# Minibinder design against a Caldicellulosiruptor carbohydrate-binding module

The target was the glycosyl hydrolase family 98 putative carbohydrate-binding module domain-containing protein from Caldicellulosiruptor, possibly a single domain of it.

Target sequence: MIREGSYYEFGFNSTDAVVNGKKFYKNIWWYDRAYKDRKFRLIYKLHGKYAKFQFKYGVLDSSGKGVRGAVRIYGDNELLGEYTCELYDDPKSATLNISGVNYLTVEFESLVDNGEKIYMSICDPLLIP

Starting minibinder: MTKEEVKKLAKELAEELKKRGLFVQEESNPEKPMAFIGVQDDNPEKALGIPIYLDENGKLKIKIGKPGLRIASKNEEQ

Computed backbone of the complex, before any changes:
């Protein structure tokens, strides 16, 4: 379905990435209206050089009421981790084994269809050889 | 400029970068006037993200930024 007048945005290292009152300066963020099938992917080529991927994640406090989203991490098209978060959840941490992974995909998706603003972020993303 | 023209430009740029030996991610959303080009050499910490879109007034916007991914130092390895 096409919803005229809407757009999505994404960026990096926003100074306004706040998850339940906790601020993060190193971040990858995504914005959309919270409709079904709204998502964004970012892909890194890793050449199999890293053993672990550590990060925090959350829905940003700039979001509208009732939004919930997913963060998914894929290695070479295999789902390695799936994490859900809601507005005002504390930021959560994850560590994934990515040994041998050549392509790392970070995916954001809205899990609600209420048309509110959804902002999601991965914070302090770290590759560990 | 139309959203289809933006997407065509993004695809053409992505193909040119691939010819130069870079790893390129090109994404477009058929429902939105936006495309994204991720580009990197062999070092993911140096990756660049290039969102390309039309704002609500139909003006072309292009941004360039590093995606914030960091590689742990020797003292941080576990």
């Amino acid at each position: 379905m096409i919803r005229e007048g809407s757009y999505y945005e994404f960026g990096f290292n926003s100074t306004d990435a706040v998850v339940n009152g906790k601020k993060f300066y190193k971040n990858i963020w995504w914005y959309d209206r919270a409709y079904k099938d709204r998502k964004f992917r970012l892909i890194y080529k890793l050449h199999g050089k890293y053993a672990k991927f550590q990060f925090k994640y959350g829905v940003l406090d700039s979001s509208g009421k009732g939004v919930r989203g997913a963060v998914r991490i894929y290695g070479d098209n295999e789902l390695l981790g799936e994490y859900t978060c809601e507005l005002y959840d504390d930021p959560k941490s994850a560590t994934l084994n990515i040994s041998g992974v050549n392509y790392l995909t970070v995916e954001f998706e809205s899990l609600v269809d209420n048309g509110e603003k959804i902002y999601m972020s991965i914070c302090d993303p770290l590759l560990i050889p | 400029m139309t959203k289809e023209e933006v997407k065509k430009l993004a695809k053409e740029l992505a193909e040119e970068l691939k010819k130069r030996g870079l790893f390129v991610q090109e994404e477009s959303n058929p429902e939105k006037p936006m495309a994204f080009i991720g580009v990197q050499d062999d070092n993911p910490e140096k990756a660049l993200g290039i969102p390309i879109y039309l704002d609500e007034n139909g003006k072309l916007k292009i941004k360039i930024g590093k995606p914030g991914l960091r590689i742990a130092s020797k003292n941080e390895e576990q």

All structures and binding effects described here were computed, and none was measured in an experiment.

## 1. E26->M

E26, in the binder's first strand, had no persistent contact with the target. Replacing it with methionine was predicted to weaken binding, so the starting design remained the incumbent. M26 made no lasting contact either, but the pose moved and binder F23 came away from target I43, K45 and Y103. The cost was probably indirect.

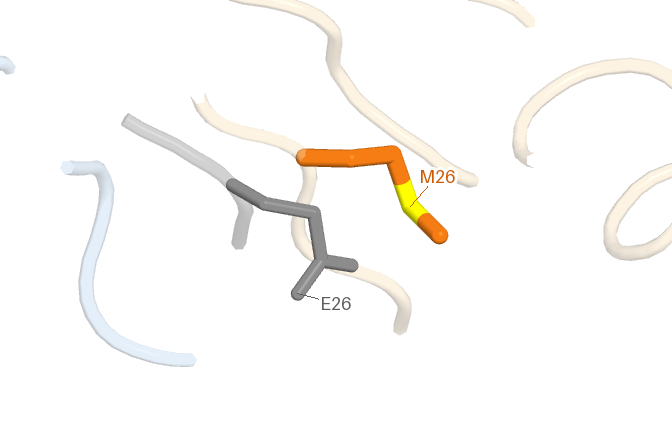
E26->M, with no target residue near enough to draw; close-ups show old side chains in gray, new ones in orange and target residues in blue. Throughout, dashed lines are the polar contacts of just the one model drawn; the text goes by what most predictions agree on, which may be fewer bonds.

## 2. F23->R + Q25->G + F36->A

In the binder's first strand, F23 rested against target I43, K45 and Y103, while Q25 hydrogen-bonded to the backbone of R41 and I43 and touched L42 and I43. Second-strand F36 met target F10, F12 and L42. The combination was predicted to impair binding and was dropped. No reliable pose emerged, plausibly because aromatic packing and backbone recognition were removed together.

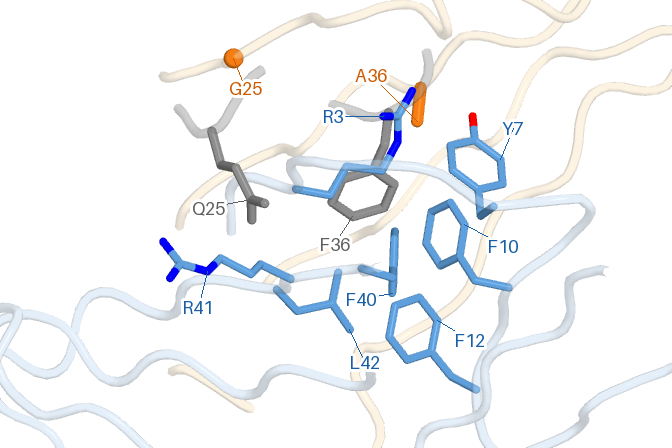
F36->A and Q25->G, with target F10, F12, F40, R41 and L42 among the residues drawn.

## 3. Q25->I + P33->Q + Q40->E

Besides Q25, this step changed binder loop residue P33, which grazed target S6, and second-strand Q40, which lay against target K45 and hydrogen-bonded to its backbone. Binding was predicted to weaken sharply, and the incumbent stayed. The variant could not be placed with confidence. Neither isoleucine nor glutamate can donate a side-chain hydrogen bond as glutamine does, which may explain the loss.

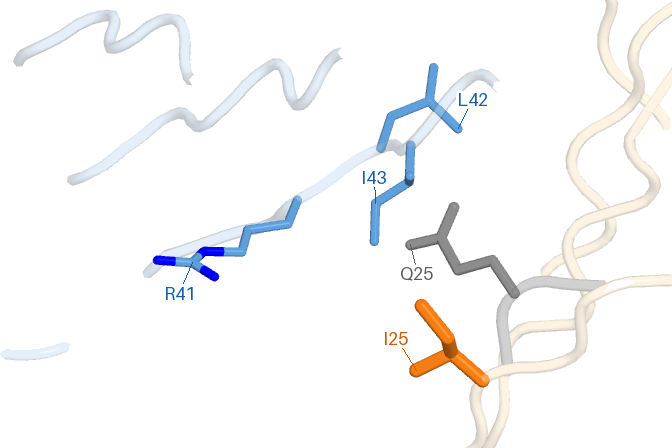
Q25->I beside target R41, L42 and I43, with the variant overlaid on the earlier pose.

## 4. F23->D + G65->M + R70->E

Binder F23 covered the target's I43 patch, and fourth-strand G65 only brushed target F12. Loop residue R70 paired its backbone with target P125 and L127 and leaned on L126. These substitutions were expected to hurt and were not kept. The pose was uncertain, but placing carboxylates against largely nonpolar surfaces was a likely liability.

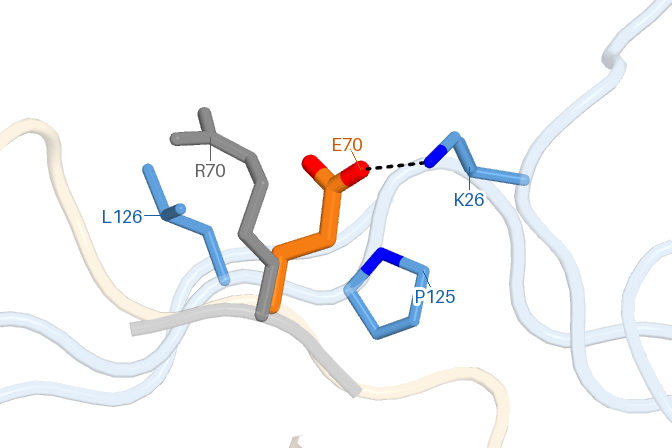
R70->E near target K26, P125 and L126.

## 5. N29->H + I37->V

Binder loop residue N29 touched target Y8, whereas I37, in the second strand, had no regular target partner. The pair was predicted to improve binding and became the incumbent.

H29 kept Y8 and added a hydrogen bond to target D32, while V37 stayed out of contact. Binder E27 and E31 formed salt bridges with target R41 and R38 respectively, and binder F36 reached target F40, although binder K32 left target Y7. Histidine may have anchored the loop, but the two substitutions were not tested separately.

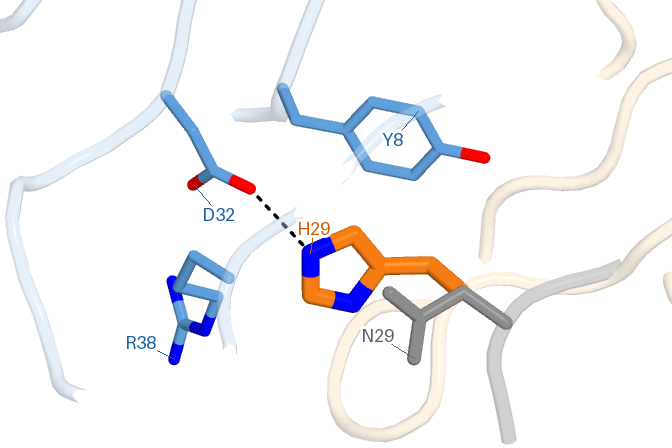
N29->H with target Y8, D32 and R38.

## 6. R70->S

Binder R70 lay against target L126 and made backbone hydrogen bonds to P125 and L127. Serine alone was predicted to impair binding severely and was rejected. No dependable pose was found. Since serine can make the same backbone bonds, the long side chain probably mattered, perhaps by covering L126 and shielding the pairing from water.

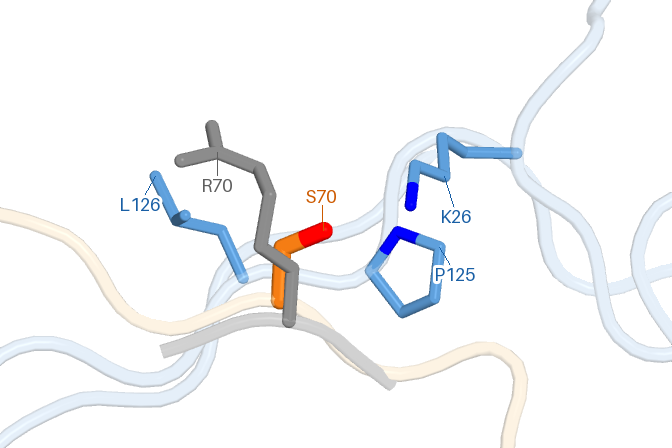
R70->S beside target K26, P125 and L126.

## 7. P51->V + L69->F + R70->F

Binder P51, in the third strand, touched target F10. In the binder's final loop, L69 sat among target Y44, F53, P125 and L127, next to R70 on target L126. A predicted weakening of binding left the incumbent in place.

V51 met target Y8 instead, F69 additionally reached I28 and L104, and F70 kept the backbone bonds while adding K26 and D124. However, binder A72 lost target L126, E77 lost P129, and E27 lost its salt bridge. The rings may have gained local contact at the expense of the surrounding fit.

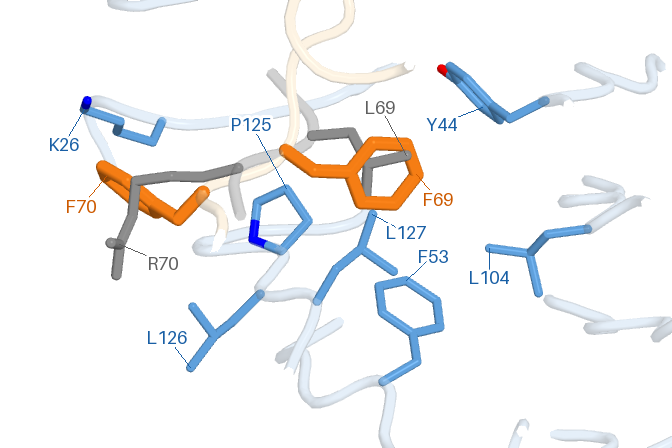
L69->F and R70->F among target K26, Y44, F53, L104 and P125 to L127.

## 8. K66->L

K66, in the binder's fourth strand, made only glancing contact with target F12 and N13. Leucine there was expected to hurt badly and was discarded. The complex had no trustworthy pose, and the lysine's sparse contacts did not explain so large an effect.

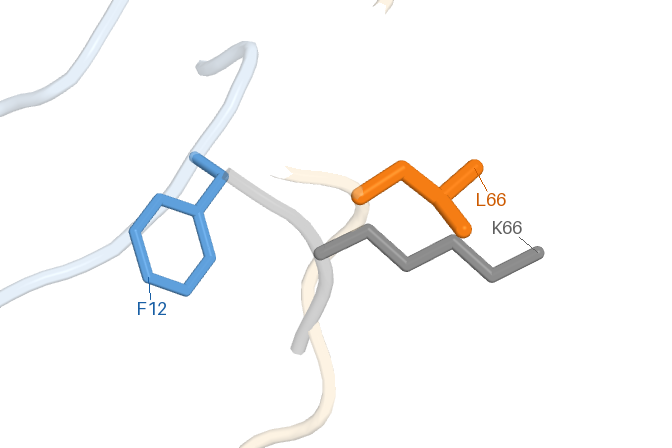
K66->L near target F12, with the variant superimposed on the earlier pose.

## 9. P44->I + E77->W

Binder loop residue P44 nestled among target Y44, L46, Y50 and L127, and E77, near the binder's C-terminus, touched target P129. Together the changes were predicted to impair binding, so neither was kept.

I44 retained only target Y44, and W77 found nothing beyond P129. Binder A47 also lost target Y44, F36 lost F40, and E27 lost R41. Proline's compact ring probably fitted this site and shaped the loop better than isoleucine, though the tryptophan could have contributed.

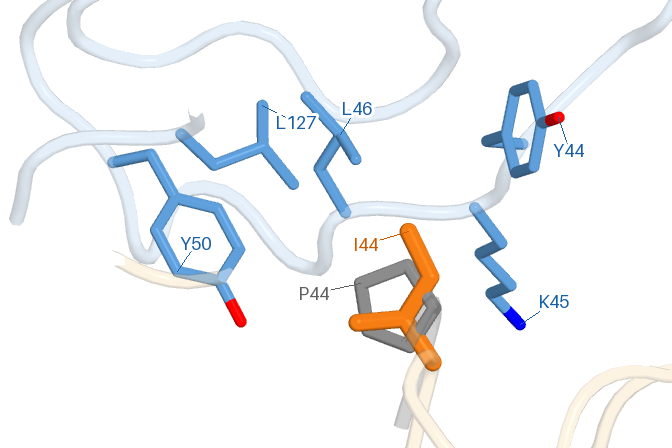
P44->I with target Y44, K45, L46, Y50 and L127.

## 10. H29->M

Binder H29 touched target Y8 and hydrogen-bonded to D32. With methionine, binding was predicted to weaken greatly, and histidine was retained. M29 touched target Y7 instead, binder M34 lost target Y8, and the salt bridges from binder E27 and E31 disappeared. Methionine cannot donate the bond to D32, supporting the idea that histidine held this region in register.

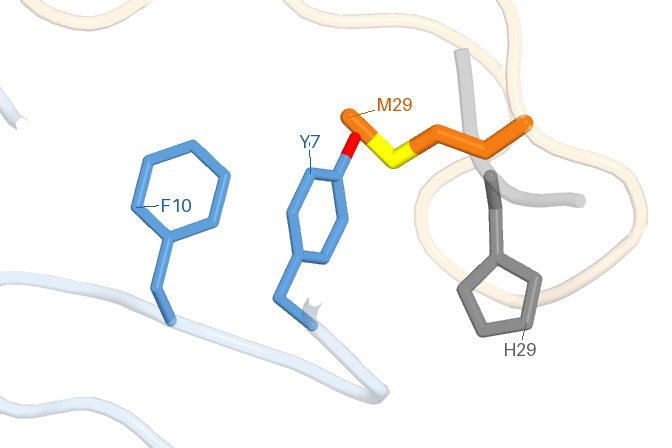
H29->M near target Y7 and F10, with the old binder overlaid on the new pose.

## 11. D42->H + E56->N + K66->H

Binder loop residue D42 hydrogen-bonded to target H47. E56, in another loop, skimmed target S6, and K66 skimmed target F12 and N13. This set was predicted to impair binding heavily and was abandoned. Its placement was unresolved. Losing the bond to H47 might have mattered, but step 8 had shown that replacing K66 could be costly by itself.

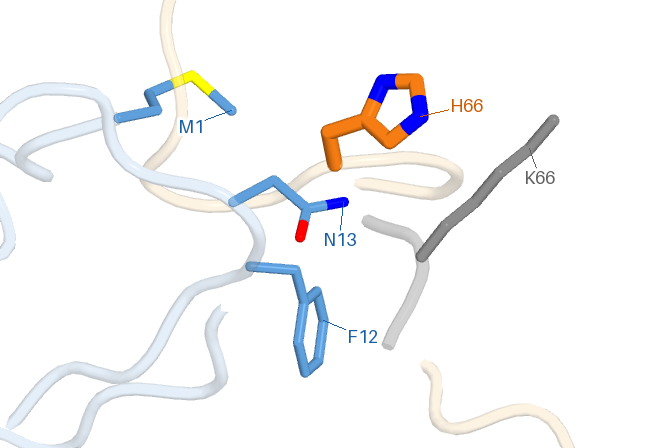
K66->H beside target M1, F12 and N13, with the variant placed on the earlier pose.

## 12. E27->Y

E27, in the binder's first strand, formed a salt bridge with target R41. Tyrosine was predicted to strengthen binding, making this variant the incumbent.

Y27 settled against target F10 and F40, and binder M34 also reached F10. Binder Q25 gave up its bond to the target R41 backbone, P51 left F10, and L69 left F53. Covering an aromatic patch was apparently worth more than the salt bridge, as ion pairs must compete with water.

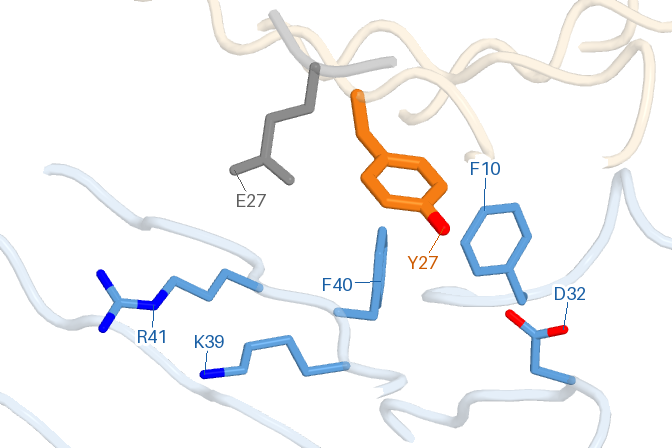
E27->Y with target F10, D32, K39, F40 and R41.

## 13. Q40->E + L69->K + Q78->V

Binder Q40 bonded to the target K45 backbone, L69 now contacted target I28, Y44, P125 and L127, and terminal Q78 lightly touched target K52. The substitutions were expected to hurt substantially and were set aside. No convincing pose resulted. Lysine would bring charge into a hydrophobic pocket, and Q40->E again removed a hydrogen-bond donor, so either could have been responsible.

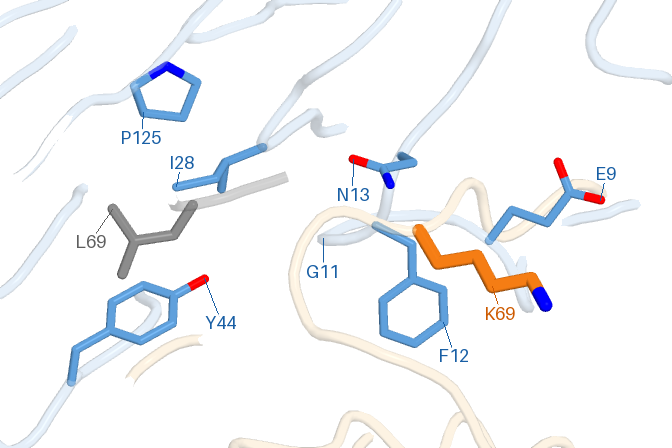
L69->K near target F12, I28, Y44 and P125, with the variant overlaid on the earlier pose.

## 14. G65->V + P67->I + I71->V

Binder G65 hardly reached target F12, and loop residue P67 had only faint contacts, including target F12 and Y44. Further along that loop, I71 lay against target Y50, L127 and P129. This combination was predicted to improve binding and took over as the incumbent.

V65 made firmer contact with F12, I67 formed a backbone hydrogen bond to Y44, and V71 kept isoleucine's partners. Binder Y53 and D55 gained target Y7, and L69 regained F53. Meanwhile, binder Y27 and M34 left target F10, and R70 lost its bond to P125. Valine's strand preference and the backbone NH freed by removing proline may both have helped, but no substitution was isolated.

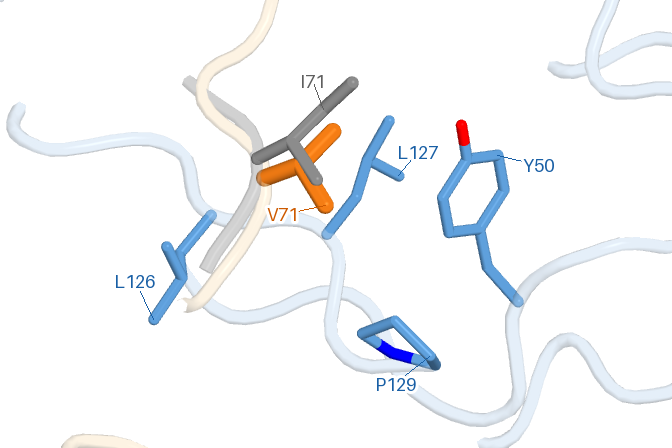
I71->V with target Y50, L126, L127 and P129.

## 15. F23->R + V65->I

Binder F23 now spanned target I43, Y44, K45 and Y103, and V65 rested on target F12. The pair was predicted to weaken binding and was not adopted.

R23 hydrogen-bonded to the I43 backbone and touched K45, but no longer covered Y44 or Y103. I65 switched to target F10, and binder D55 lost target Y7. The new bond probably did not repay the lost aromatic packing, although the shift at position 65 could also have counted.

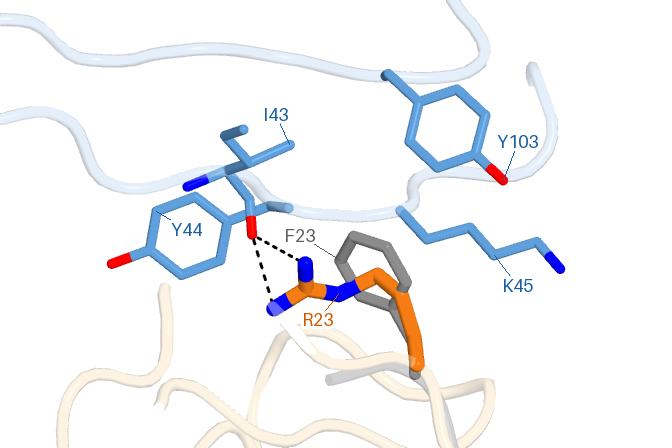
F23->R beside target I43, Y44, K45 and Y103.

## 16. E31->Y + L69->W

Binder loop residue E31 formed a salt bridge with target R38, and L69 occupied the pocket of target Y44, F53, P125 and L127. A large impairment of binding was predicted, and the incumbent stood.

Y31 found no stable partner. W69 additionally reached target I28 and V106 and hydrogen-bonded to Y44, but binder H29 lost target D32 and Q25 lost L42. Removing the salt bridge may have loosened the H29 loop, or the bulky indole may have displaced the binder.

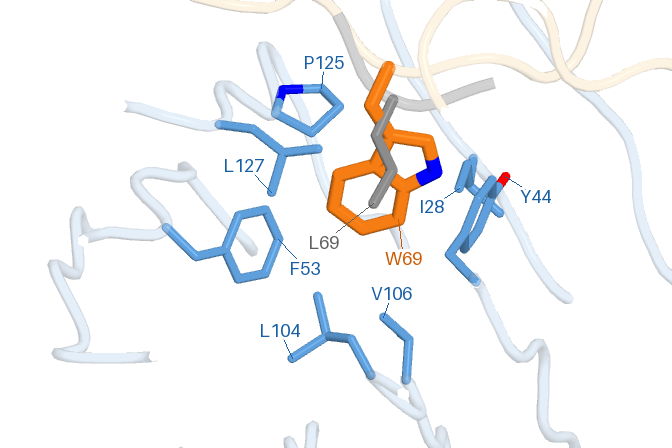
L69->W among target I28, Y44, F53, L104, V106, P125 and L127.

## The final design and what the target wants

The best design came from step 14 and carried E27->Y + N29->H + I37->V + G65->V + P67->I + I71->V. It was predicted to bind far better than the start, with a confidently modelled interface.

Final minibinder: MTKEEVKKLAKELAEELKKRGLFVQEYSHPEKPMAFVGVQDDNPEKALGIPIYLDENGKLKIKIVKIGLRVASKNEEQ

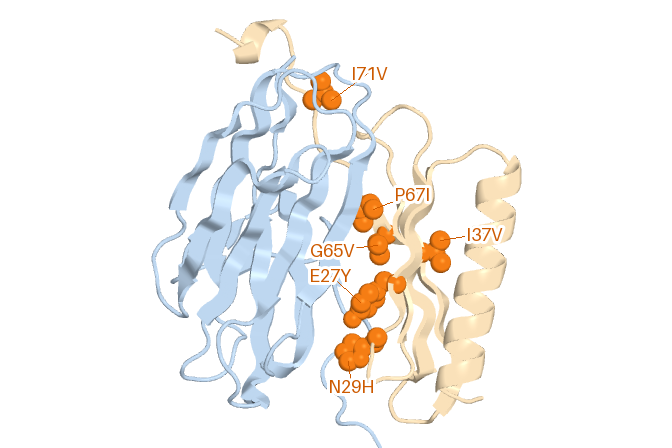
The final complex, with the target in pale blue, the binder in pale orange and side chains that differ from the start as orange spheres.

The predictions favored aromatic cover for the target's nonpolar strand surfaces: binder Y27 on target F40, F36 on F10, F40 and L42, and F23 on I43, Y44, K45 and Y103. Only Y27 was tested alone. Smaller hydrophobic residues suited the other sites, with binder V65 on target F12, P44 against L46, Y50 and L127, L69 in the Y44/F53 pocket, and V71 against Y50, L127 and P129.

The favored polar groups had specific partners. Binder H29 bonded to target D32 and R38, E31 paired with R38, and D42 bonded to H47. Binder Q25 and Q40 recognized the target backbone at I43 and K45, while the backbones of binder R70 and A72 paired with target L127.

Single substitutions argued against serine at binder position 70, methionine at 26 or 29, and leucine at 66, even though E26 and K66 had little or no target contact. Combined substitutions suggested, less firmly, avoiding charge at 23 or 69, large rings at 69, and loss of the glutamines at 25 and 40. Overall, the predictions favored added packing that left the H29 loop and the pairing with target L127 intact.